# A nanobody at the helical face of mite phosphomevalonate kinase

A tryptophan, flanked by lysines and acidic side chains, marks a largely helical site on phosphomevalonate kinase from spider mites (Tetranychidae). This enzyme was the target for a 119-residue nanobody. Nothing was measured experimentally: all structures and binding effects are computed predictions.

Target sequence: MSGKPVLVVILSGKRKSGKDFVAELIEKRYRNGLAVIHISKPIKQKYAELHGAAFDELMKASEYKEQFRLDMVKWSEKEKLDRNDQAYFLKLAIELEKAQERKVWLVADARRPADIGYFDSPQFDSVEIIKVRIQATDETRKSRGWMFTKNIDDATTECGLDNFTDWTHVIDNNGTCDELVERLNVIFDKIDQALT

Starting nanobody: QVQLQESGGGLVQAGGSLRLSCAASGITISNAVLAWYRQTPGKQRERIAIILIFGGTFYVDSVKGRFTISRDDAKNTMYLQMNSLIPEDTAVYYCNLGAFLETSVLHFWGRGTQVTVSS

The predicted pose of the binder on its target:
Amino acid sequence: MSGKPVLVVILSGKRKSGKDFVAELIEKRYRNGLAVIHISKPIKQKYAELHGAAFDELMKASEYKEQFRLDMVKWSEKEKLDRNDQAYFLKLAIELEKAQERKVWLVADARRPADIGYFDSPQFDSVEIIKVRIQATDETRKSRGWMFTKNIDDATTECGLDNFTDWTHVIDNNGTCDELVERLNVIFDKIDQALT
Amino acid sequence: QVQLQESGGGLVQAGGSLRLSCAASGITISNAVLAWYRQTPGKQRERIAIILIFGGTFYVDSVKGRFTISRDDAKNTMYLQMNSLIPEDTAVYYCNLGAFLETSVLHFWGRGTQVTVSS
């Protein structure tokens, strides 16, 4: 139990694919039964600490909001390179959530190959890893308010898994909520089994 | 040991200019957020300018258009160019460096340099 889960569910998807909605559905369905790991959370916290402020306070400066976001992304990528550790912030996020106290981990926001590949290391050999890609057509994403934004949708944070093919499940989210939930049953079954 | 050394302060007449420098040793500034603060007697230290890791700059309204923060990562030094100085700019000026070291963010301060603007 301590420090090692039974199951890790890794979610990935582009902006407005419904990835965040899926993460919310899983979290609400199981409540405190799993650790929800956001890689972005320690990134936002540490970046704000560099400014001597809380992250929400930085984002109140609406005139400069996008400059802070771009600087934060560049900074986080450089920190990983300088440390020679592409999983650095993922490991901080695991620690931050005290994930070792839970049998099931949900990695809510995988964006780079290392965010998935970390779980191939020997410490997870006995752990079931399911790699889930939530996808939607560009038409569906546009209907959800997606608009292509230079330096976001063409950045490695959005495109970093475009060539990754080793998904356990690819879940299409172009229809109704009920259709999505039905497609997620394969994931719910795995979580139910791990929590038993 | 991390040290920040300010220089370039002094006495200047209103309307004049000064350039403050802050040289860092014991730490590389390339991944740091850098800022200038100032403090008048009896008041809290005020952050007046900040430069982001990749170059974005921000200023409080009282100095915007007159002061320019910059960084030279190759020289491990940051600067504050102060133009059109007014007596209200009289203060001790401090540089600050925020850096993510190991697993913690630490802030380092210079000892301060006095700027006095005479009318």

Numbering is sequential along each chain rather than by an antibody scheme, and all mutations were in the nanobody. Initially, CDR2 lay along the target from Tyr64 to Lys78, while CDR3 reached across Leu50, Trp75 and Tyr88.

## CDR2 and the Tyr64–Phe68 patch

The first mutant combined Phe58Tyr and Ala99Tyr. Phe58, in CDR2, had packed on target Tyr64, Gln67 and Phe68, while Ala99, in CDR3, only grazed target Leu50. Predicted affinity stood below that of the starting design. Tyr58 contacted target Leu58 and Tyr64 but left Gln67 and Phe68, perhaps displaced by its added hydroxyl. Tyr99 gained nothing.

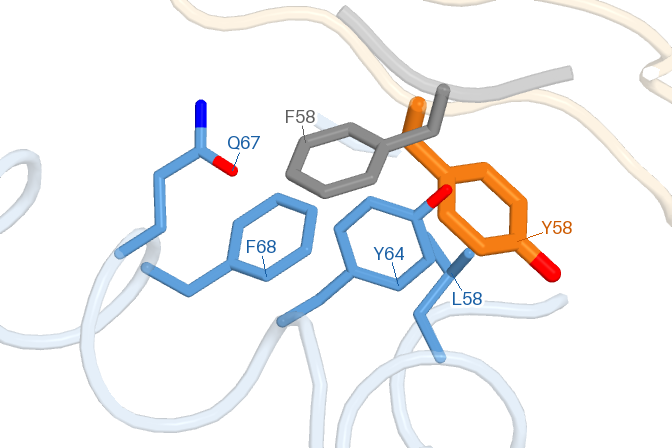
Phe58Tyr near target Leu58, Tyr64, Gln67 and Phe68, with the old side chain gray, the new one orange and target residues blue. The close-ups each come from a single predicted structure, whose polar contacts are dashed; a bond that most other predictions lack is treated as absent in the text.

Phe58Val altered the same ring, together with Thr103Asp in CDR3, where threonine had made a backbone hydrogen bond to target Lys46. The pair improved predicted binding and was carried forward. Val58 still covered target Tyr64 and Phe68, and the binder's Thr57 backbone now bonded to target Gln67. Asp103 kept the backbone bond, adding a salt bridge to target Arg83 and a hydrogen bond to Tyr88. Either mutation could have supplied the gain.

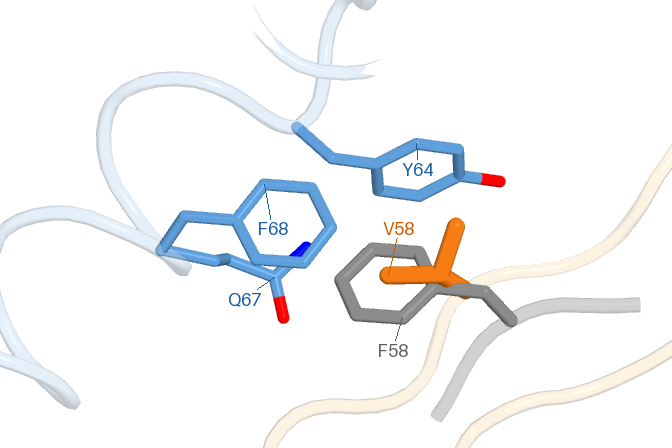
Phe58Val near target Tyr64, Gln67 and Phe68.

Leu52Phe and Val58Lys replaced CDR2 residues that packed on target Phe68, with Leu52 also touching Gln67 and Asp71, and Val58 touching Tyr64. Computed affinity turned out lower. Phe52 added target His51, but Lys58 lost Phe68, and the binder's Lys64 lost its salt bridge to target Glu63. A charged side chain may have suited this aromatic patch poorly.

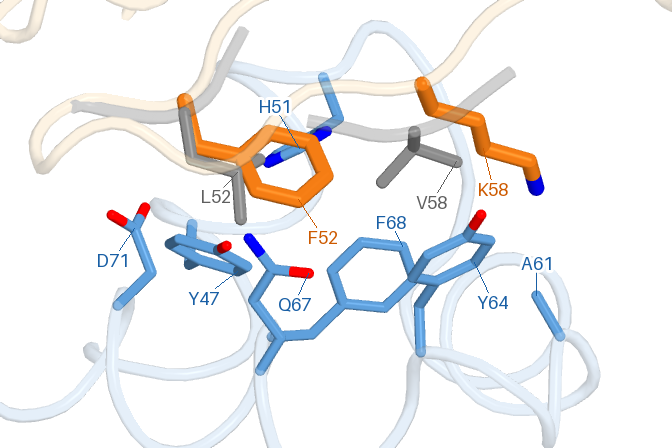
Leu52Phe and Val58Lys near target His51, Tyr64, Gln67, Phe68 and Asp71.

Tyr59Phe changed a CDR2 residue that merely brushed target Tyr64, and Asp103Glu lengthened the acid bonded to target Lys46, Arg83 and Tyr88. Predicted affinity stood level with that of the best design so far, which was retained. Phe59 remained peripheral, while Glu103 lost those bonds and approached the like charge of target Glu95. The contacts did not explain why this cost so little.

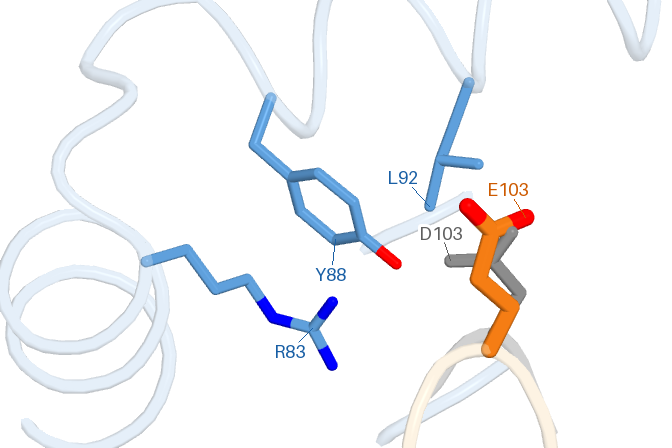
Asp103Glu near target Arg83, Tyr88 and Leu92.

## The pocket beside Trp75

Val58Ala trimmed the contact with target Tyr64 and Phe68, while Phe100Pro removed a CDR3 ring seated among target Lys46, Trp75, Glu79, Tyr88 and Phe89. Together they severely impaired modelled binding. Ala58 reached only Tyr64, and Pro100 only target Leu50. The emptied pocket was a likely cause, although both positions lost nonpolar contact.

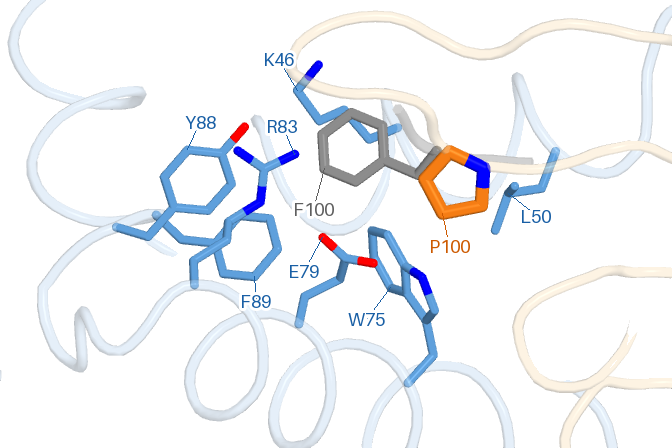
Phe100Pro near target Lys46, Leu50, Trp75, Tyr88 and Phe89.

The next mutant carried Ile50Tyr, Phe54Tyr and Phe100Arg. In CDR2, Ile50 had skimmed target His51 and Leu58, and Phe54 had lain on target Lys74, Trp75 and Lys78 with its backbone bonded to Asp71; Phe100 filled the pocket. Predicted affinity turned out far lower, with no reliable pose. Placing arginine among aromatic rings and beside target Lys46 may have been costly, but the tyrosines could also have contributed.

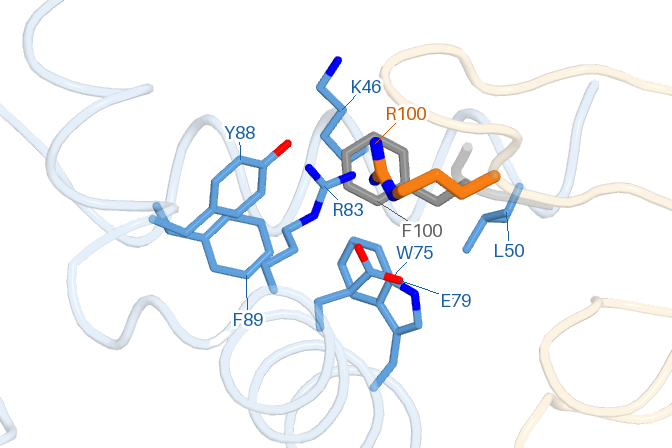
Phe100Arg near target Lys46, Trp75, Glu79, Tyr88 and Phe89.

Ala99Lys and Phe100Leu changed the residue at the edge of target Leu50 and its neighbor in the pocket. Predicted affinity stood above that of the best design so far, and both were kept. Leu100 held every pocket contact except target Phe89, Lys99 stayed marginal, and the binder's Asn31 gained a hydrogen bond to target Glu79. An aromatic ring thus appeared unnecessary here, though the source of the gain was not isolated.

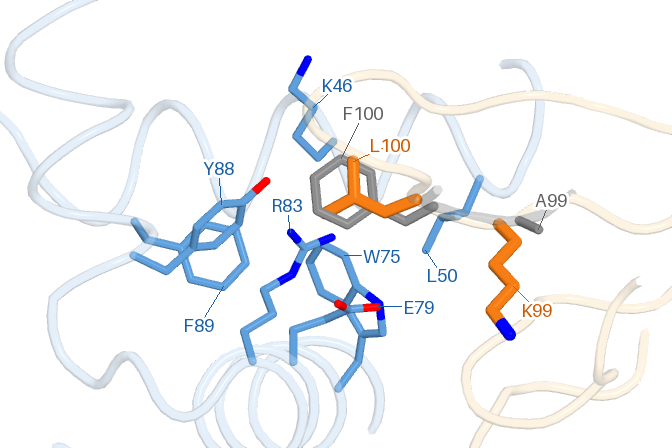
Phe100Leu and Ala99Lys near target Lys46, Leu50, Trp75, Glu79 and Tyr88.

Gly98Asn added a side chain where CDR3 scarcely met target Leu50, and Leu100Ile reshaped the residue against target Lys46, Trp75, Glu79 and Tyr88. The combination weakened predicted binding. Ile100 kept only Lys46 and Trp75, suggesting that branching near the backbone limited its reach. Asn98 packed on Leu50, but the binder's His107 lost its own packing there and its bond to the target Glu49 backbone.

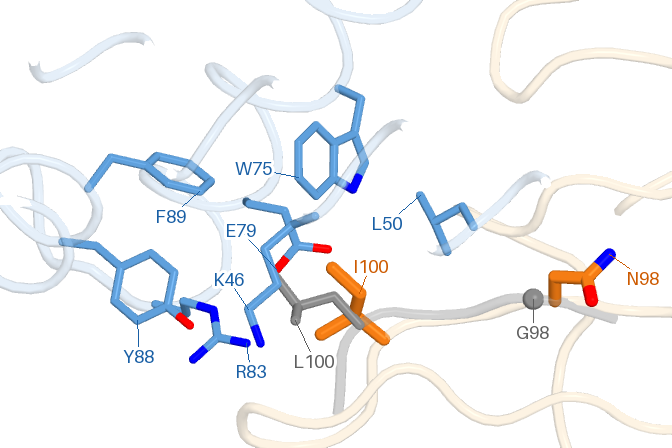
Leu100Ile and Gly98Asn near target Lys46, Leu50, Trp75, Glu79 and Tyr88.

Val58Thr put a hydroxyl in place of a methyl that side chain presented near target Tyr64 and Phe68, and Lys99Gln removed a charge at the fringe of target Leu50. Computed affinity turned out far lower, and no dependable complex emerged. Polarity at the aromatic patch was a possible cause, but there were no contacts to account for so large an effect.

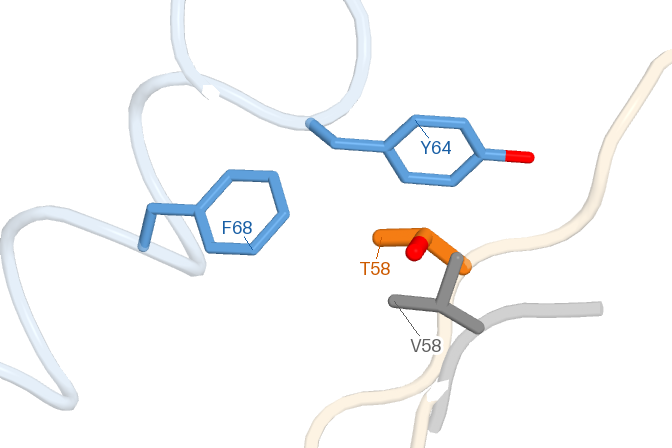
Val58Thr near target Tyr64 and Phe68.

## CDR2 around Asp71

Leu52Thr, Phe54Met and Glu102Gly were made together. Leu52 had touched target Gln67, Phe68 and Asp71, and Phe54 had covered target Lys74, Trp75 and Lys78. Glu102, in CDR3, had bonded through its backbone to target Arg83 and Tyr88. Predicted affinity stood above that of the best design so far, and all three were adopted.

Thr52 hydrogen-bonded to target Asp71 while still packing on Phe68. Met54 lay along target Leu70, Asp71 and Lys74, and Gly102 preserved the backbone bonds, which needed no side chain. Leu100 also reached target Phe89. A small hydroxyl donor plausibly suited the Asp71 carboxylate, though credit could not be divided.

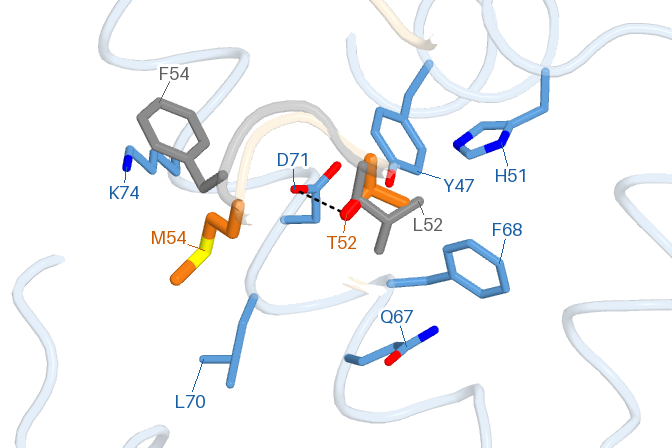
Leu52Thr and Phe54Met near target Phe68, Leu70, Asp71 and Lys74.

Met54Phe, Val58Phe and Lys99Ala restored starting residues. Met54 had rested on target Leu70, Asp71 and Lys74, Val58 by now on Tyr64 alone, and Lys99 barely on Leu50. The reversions impaired predicted binding. Both rings recovered their original contacts, but the binder's Asn31 lost its hydrogen bonds to target Glu79 and the Trp75 backbone, gaining one to Asp82. That shift in CDR1 may have outweighed the extra aromatic packing.

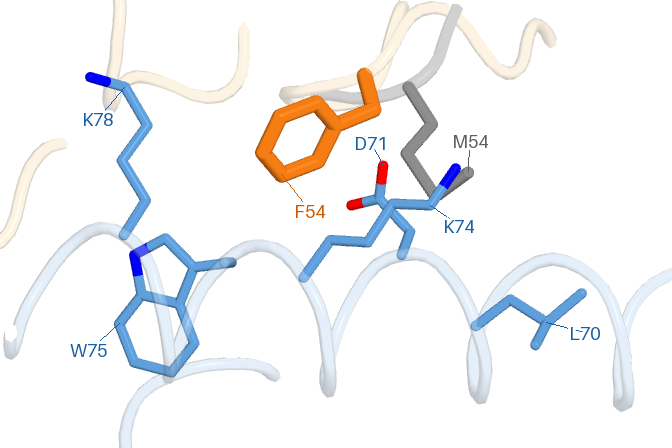
Met54Phe near target Leu70, Asp71, Lys74, Trp75 and Lys78.

Thr52Val removed the hydroxyl bonded to target Asp71, and Lys99Trp enlarged the residue skirting target Leu50. Modelled affinity turned out lower. The similarly shaped Val52 still packed on target Phe68 and Asp71 but could not hydrogen-bond, supporting a role for the hydroxyl. However, Trp99 made little contact and Leu100 lost target Phe89, so the cause remained uncertain.

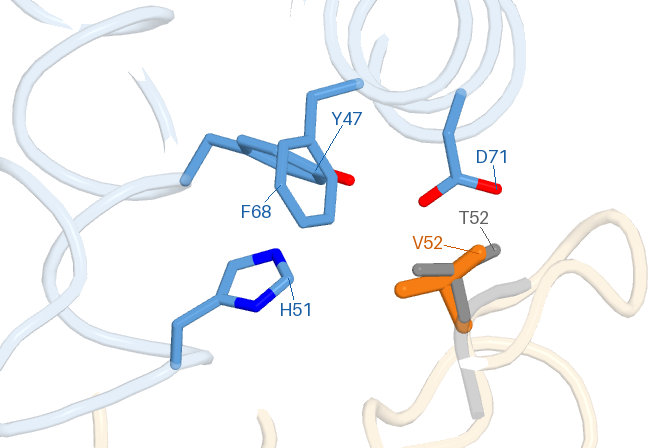
Thr52Val near target His51, Phe68 and Asp71.

## CDR3 between Leu50 and Tyr88

Gly102Glu, Asp103Trp and His107Tyr all lay in CDR3. Gly102 had bonded to target Arg83 and Tyr88. Asp103, no longer paired with Arg83, had bonded to target Lys46 and Tyr88 and packed on Leu92, near Glu95. His107 had bonded to the backbone of target Glu49 and Leu50. Predicted affinity stood far below that of the best design so far. Trp103 packed on target Tyr88, Lys91 and Leu92, but each mutated position lost a hydrogen bond, as did Asn31. Added bulk apparently could not replace that polar network.

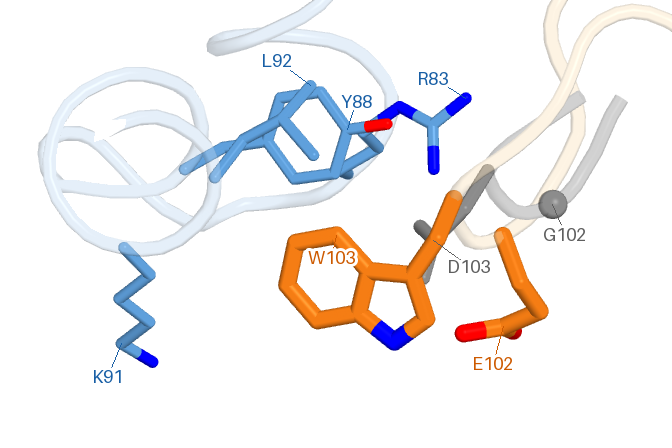
Asp103Trp and Gly102Glu near target Arg83, Tyr88, Lys91 and Leu92.

Asp103Asn neutralized the acid beside target Tyr88 and Leu92, while Val105Pro replaced a CDR3 residue packed on target Lys46, Glu49 and Leu50. The pair greatly impaired computed binding. Asn103 kept its hydrogen bonds but lost Leu92, and Pro105 lost Lys46. Proline may have distorted the loop, and relieving the repulsion from target Glu95 did not compensate.

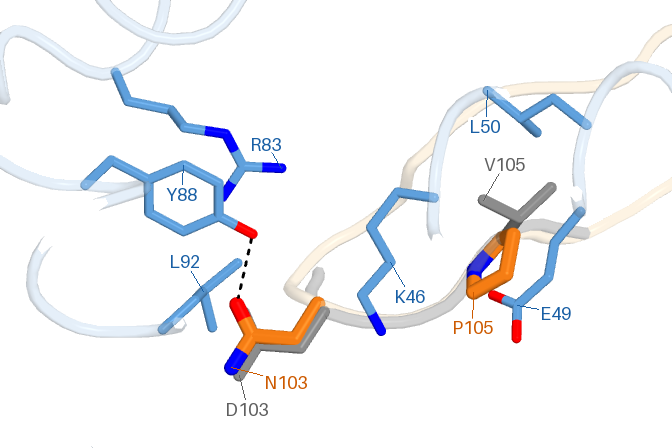
Asp103Asn and Val105Pro near target Lys46, Glu49, Leu50, Tyr88 and Leu92.

Ile50Gln and Lys99Leu changed residues lightly touching target His51 and Leu50, respectively, while Leu100Tyr changed the occupant of the Trp75 pocket. Predicted affinity turned out far lower, and the nanobody could not be placed with confidence. Since phenylalanine had fitted the pocket, tyrosine's hydroxyl may have been difficult to accommodate, though the other mutations were not excluded.

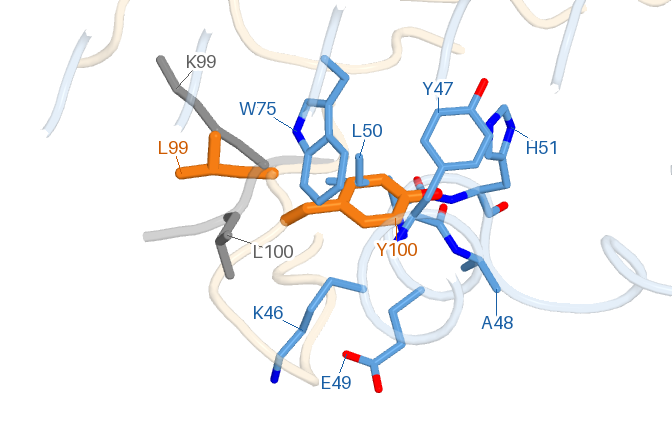
Leu100Tyr and Lys99Leu, overlaid on the earlier design's pose, near target Lys46, Leu50, His51 and Trp75.

Asp103Thr returned the starting residue to the position bonded to target Tyr88, and Val105Ser made the contact with target Lys46, Glu49 and Leu50 smaller and polar. Expected affinity stood far below that of the best design so far. Thr103 lost the Tyr88 bond. Ser105 gained a hydrogen bond to Glu49 but left Lys46, as proline had, suggesting that valine's nonpolar bulk was useful.

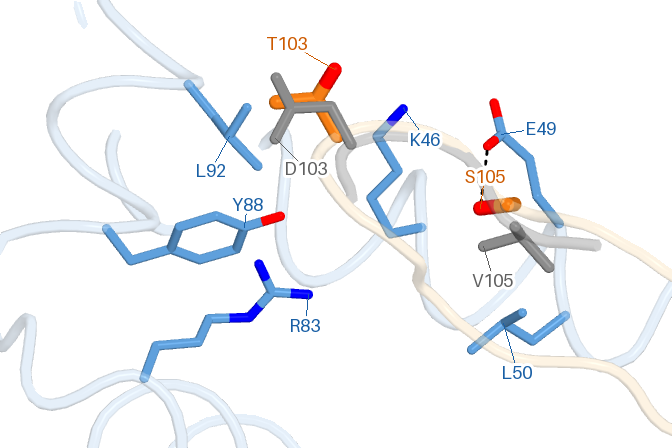
Asp103Thr and Val105Ser near target Lys46, Glu49, Leu50, Tyr88 and Leu92.

Val33Leu enlarged a CDR1 residue packed on target Leu50 and His51. It came with Gly98Asp, at the margin of Leu50, and Gly102Phe, where the backbone bonded to target Arg83 and Tyr88. This mutant sharply reduced predicted binding. Phe102 kept those bonds and Asp98 added nothing, while Leu33 lost Leu50 and Leu100 lost target Tyr88 and Phe89. The larger side chains may have unseated CDR3.

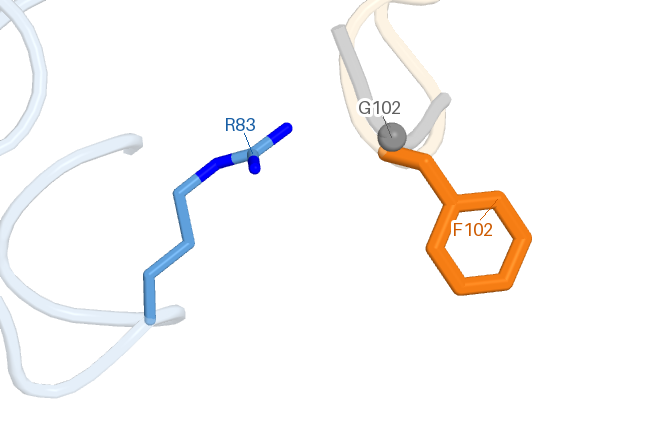
Gly102Phe near target Arg83.

Gly98Arg placed a long side chain where glycine had hardly touched target Leu50, and Asp103Glu extended the acid bonded to target Tyr88. Computed affinity turned out lower. Arg98 bonded to the backbone of target Leu50 and His51, but the binder's framework Arg47 lost its bonds to the backbone of target His51 and Ala53, so the arginines may have competed. Glu103 lost the Tyr88 bond and remained near target Glu95.

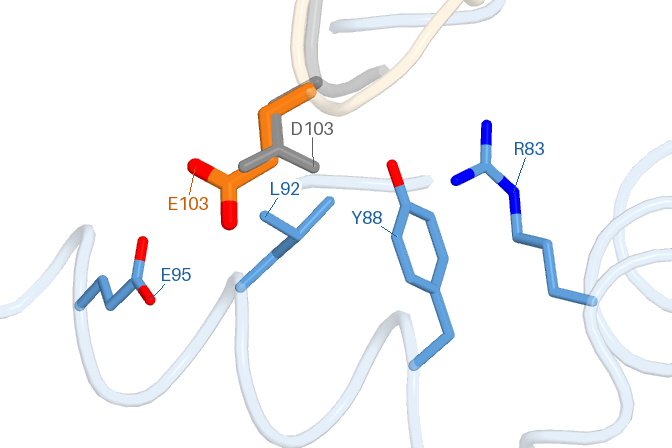
Asp103Glu near target Arg83, Tyr88, Leu92 and Glu95.

## The interface as a whole

The best design overall carried Leu52Thr, Phe54Met, Phe58Val, Ala99Lys, Phe100Leu, Glu102Gly and Thr103Asp. Its predicted binding was far better than that of the starting nanobody, and its interface was modelled with confidence.

Final nanobody: QVQLQESGGGLVQAGGSLRLSCAASGITISNAVLAWYRQTPGKQRERIAIITIMGGTVYVDSVKGRFTISRDDAKNTMYLQMNSLIPEDTAVYYCNLGKLLGDSVLHFWGRGTQVTVSS

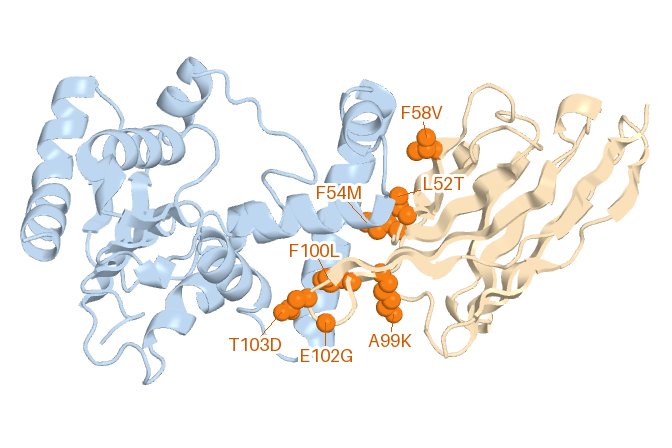
The final complex, with the target pale blue, the nanobody pale orange and side chains that differ from the start as orange spheres.

Because mutations came in groups, preferences at individual positions remained inferences. In CDR3, the predictions favored leucine at 100 for the target's Trp75 pocket, glycine at 102 for backbone bonds to Arg83 and Tyr88, aspartate at 103 for a hydrogen bond to Tyr88, and valine at 105 against Lys46 and Leu50. Lys99 was retained despite little direct contact. In CDR2, they favored a small hydroxyl at 52 for target Asp71, flexible methionine at 54, and compact, nonpolar valine at 58 against Tyr64.

The favored design also preserved the binder's Val33 packing on target Leu50 and the hydrogen bonds from its Asn31, Arg47 and His107. The predictions disfavored mutants with polar residues at 58, proline or polar residues at 100 or 105, or any tested side chain at 98, particularly where a new contact came at the expense of existing hydrogen bonds.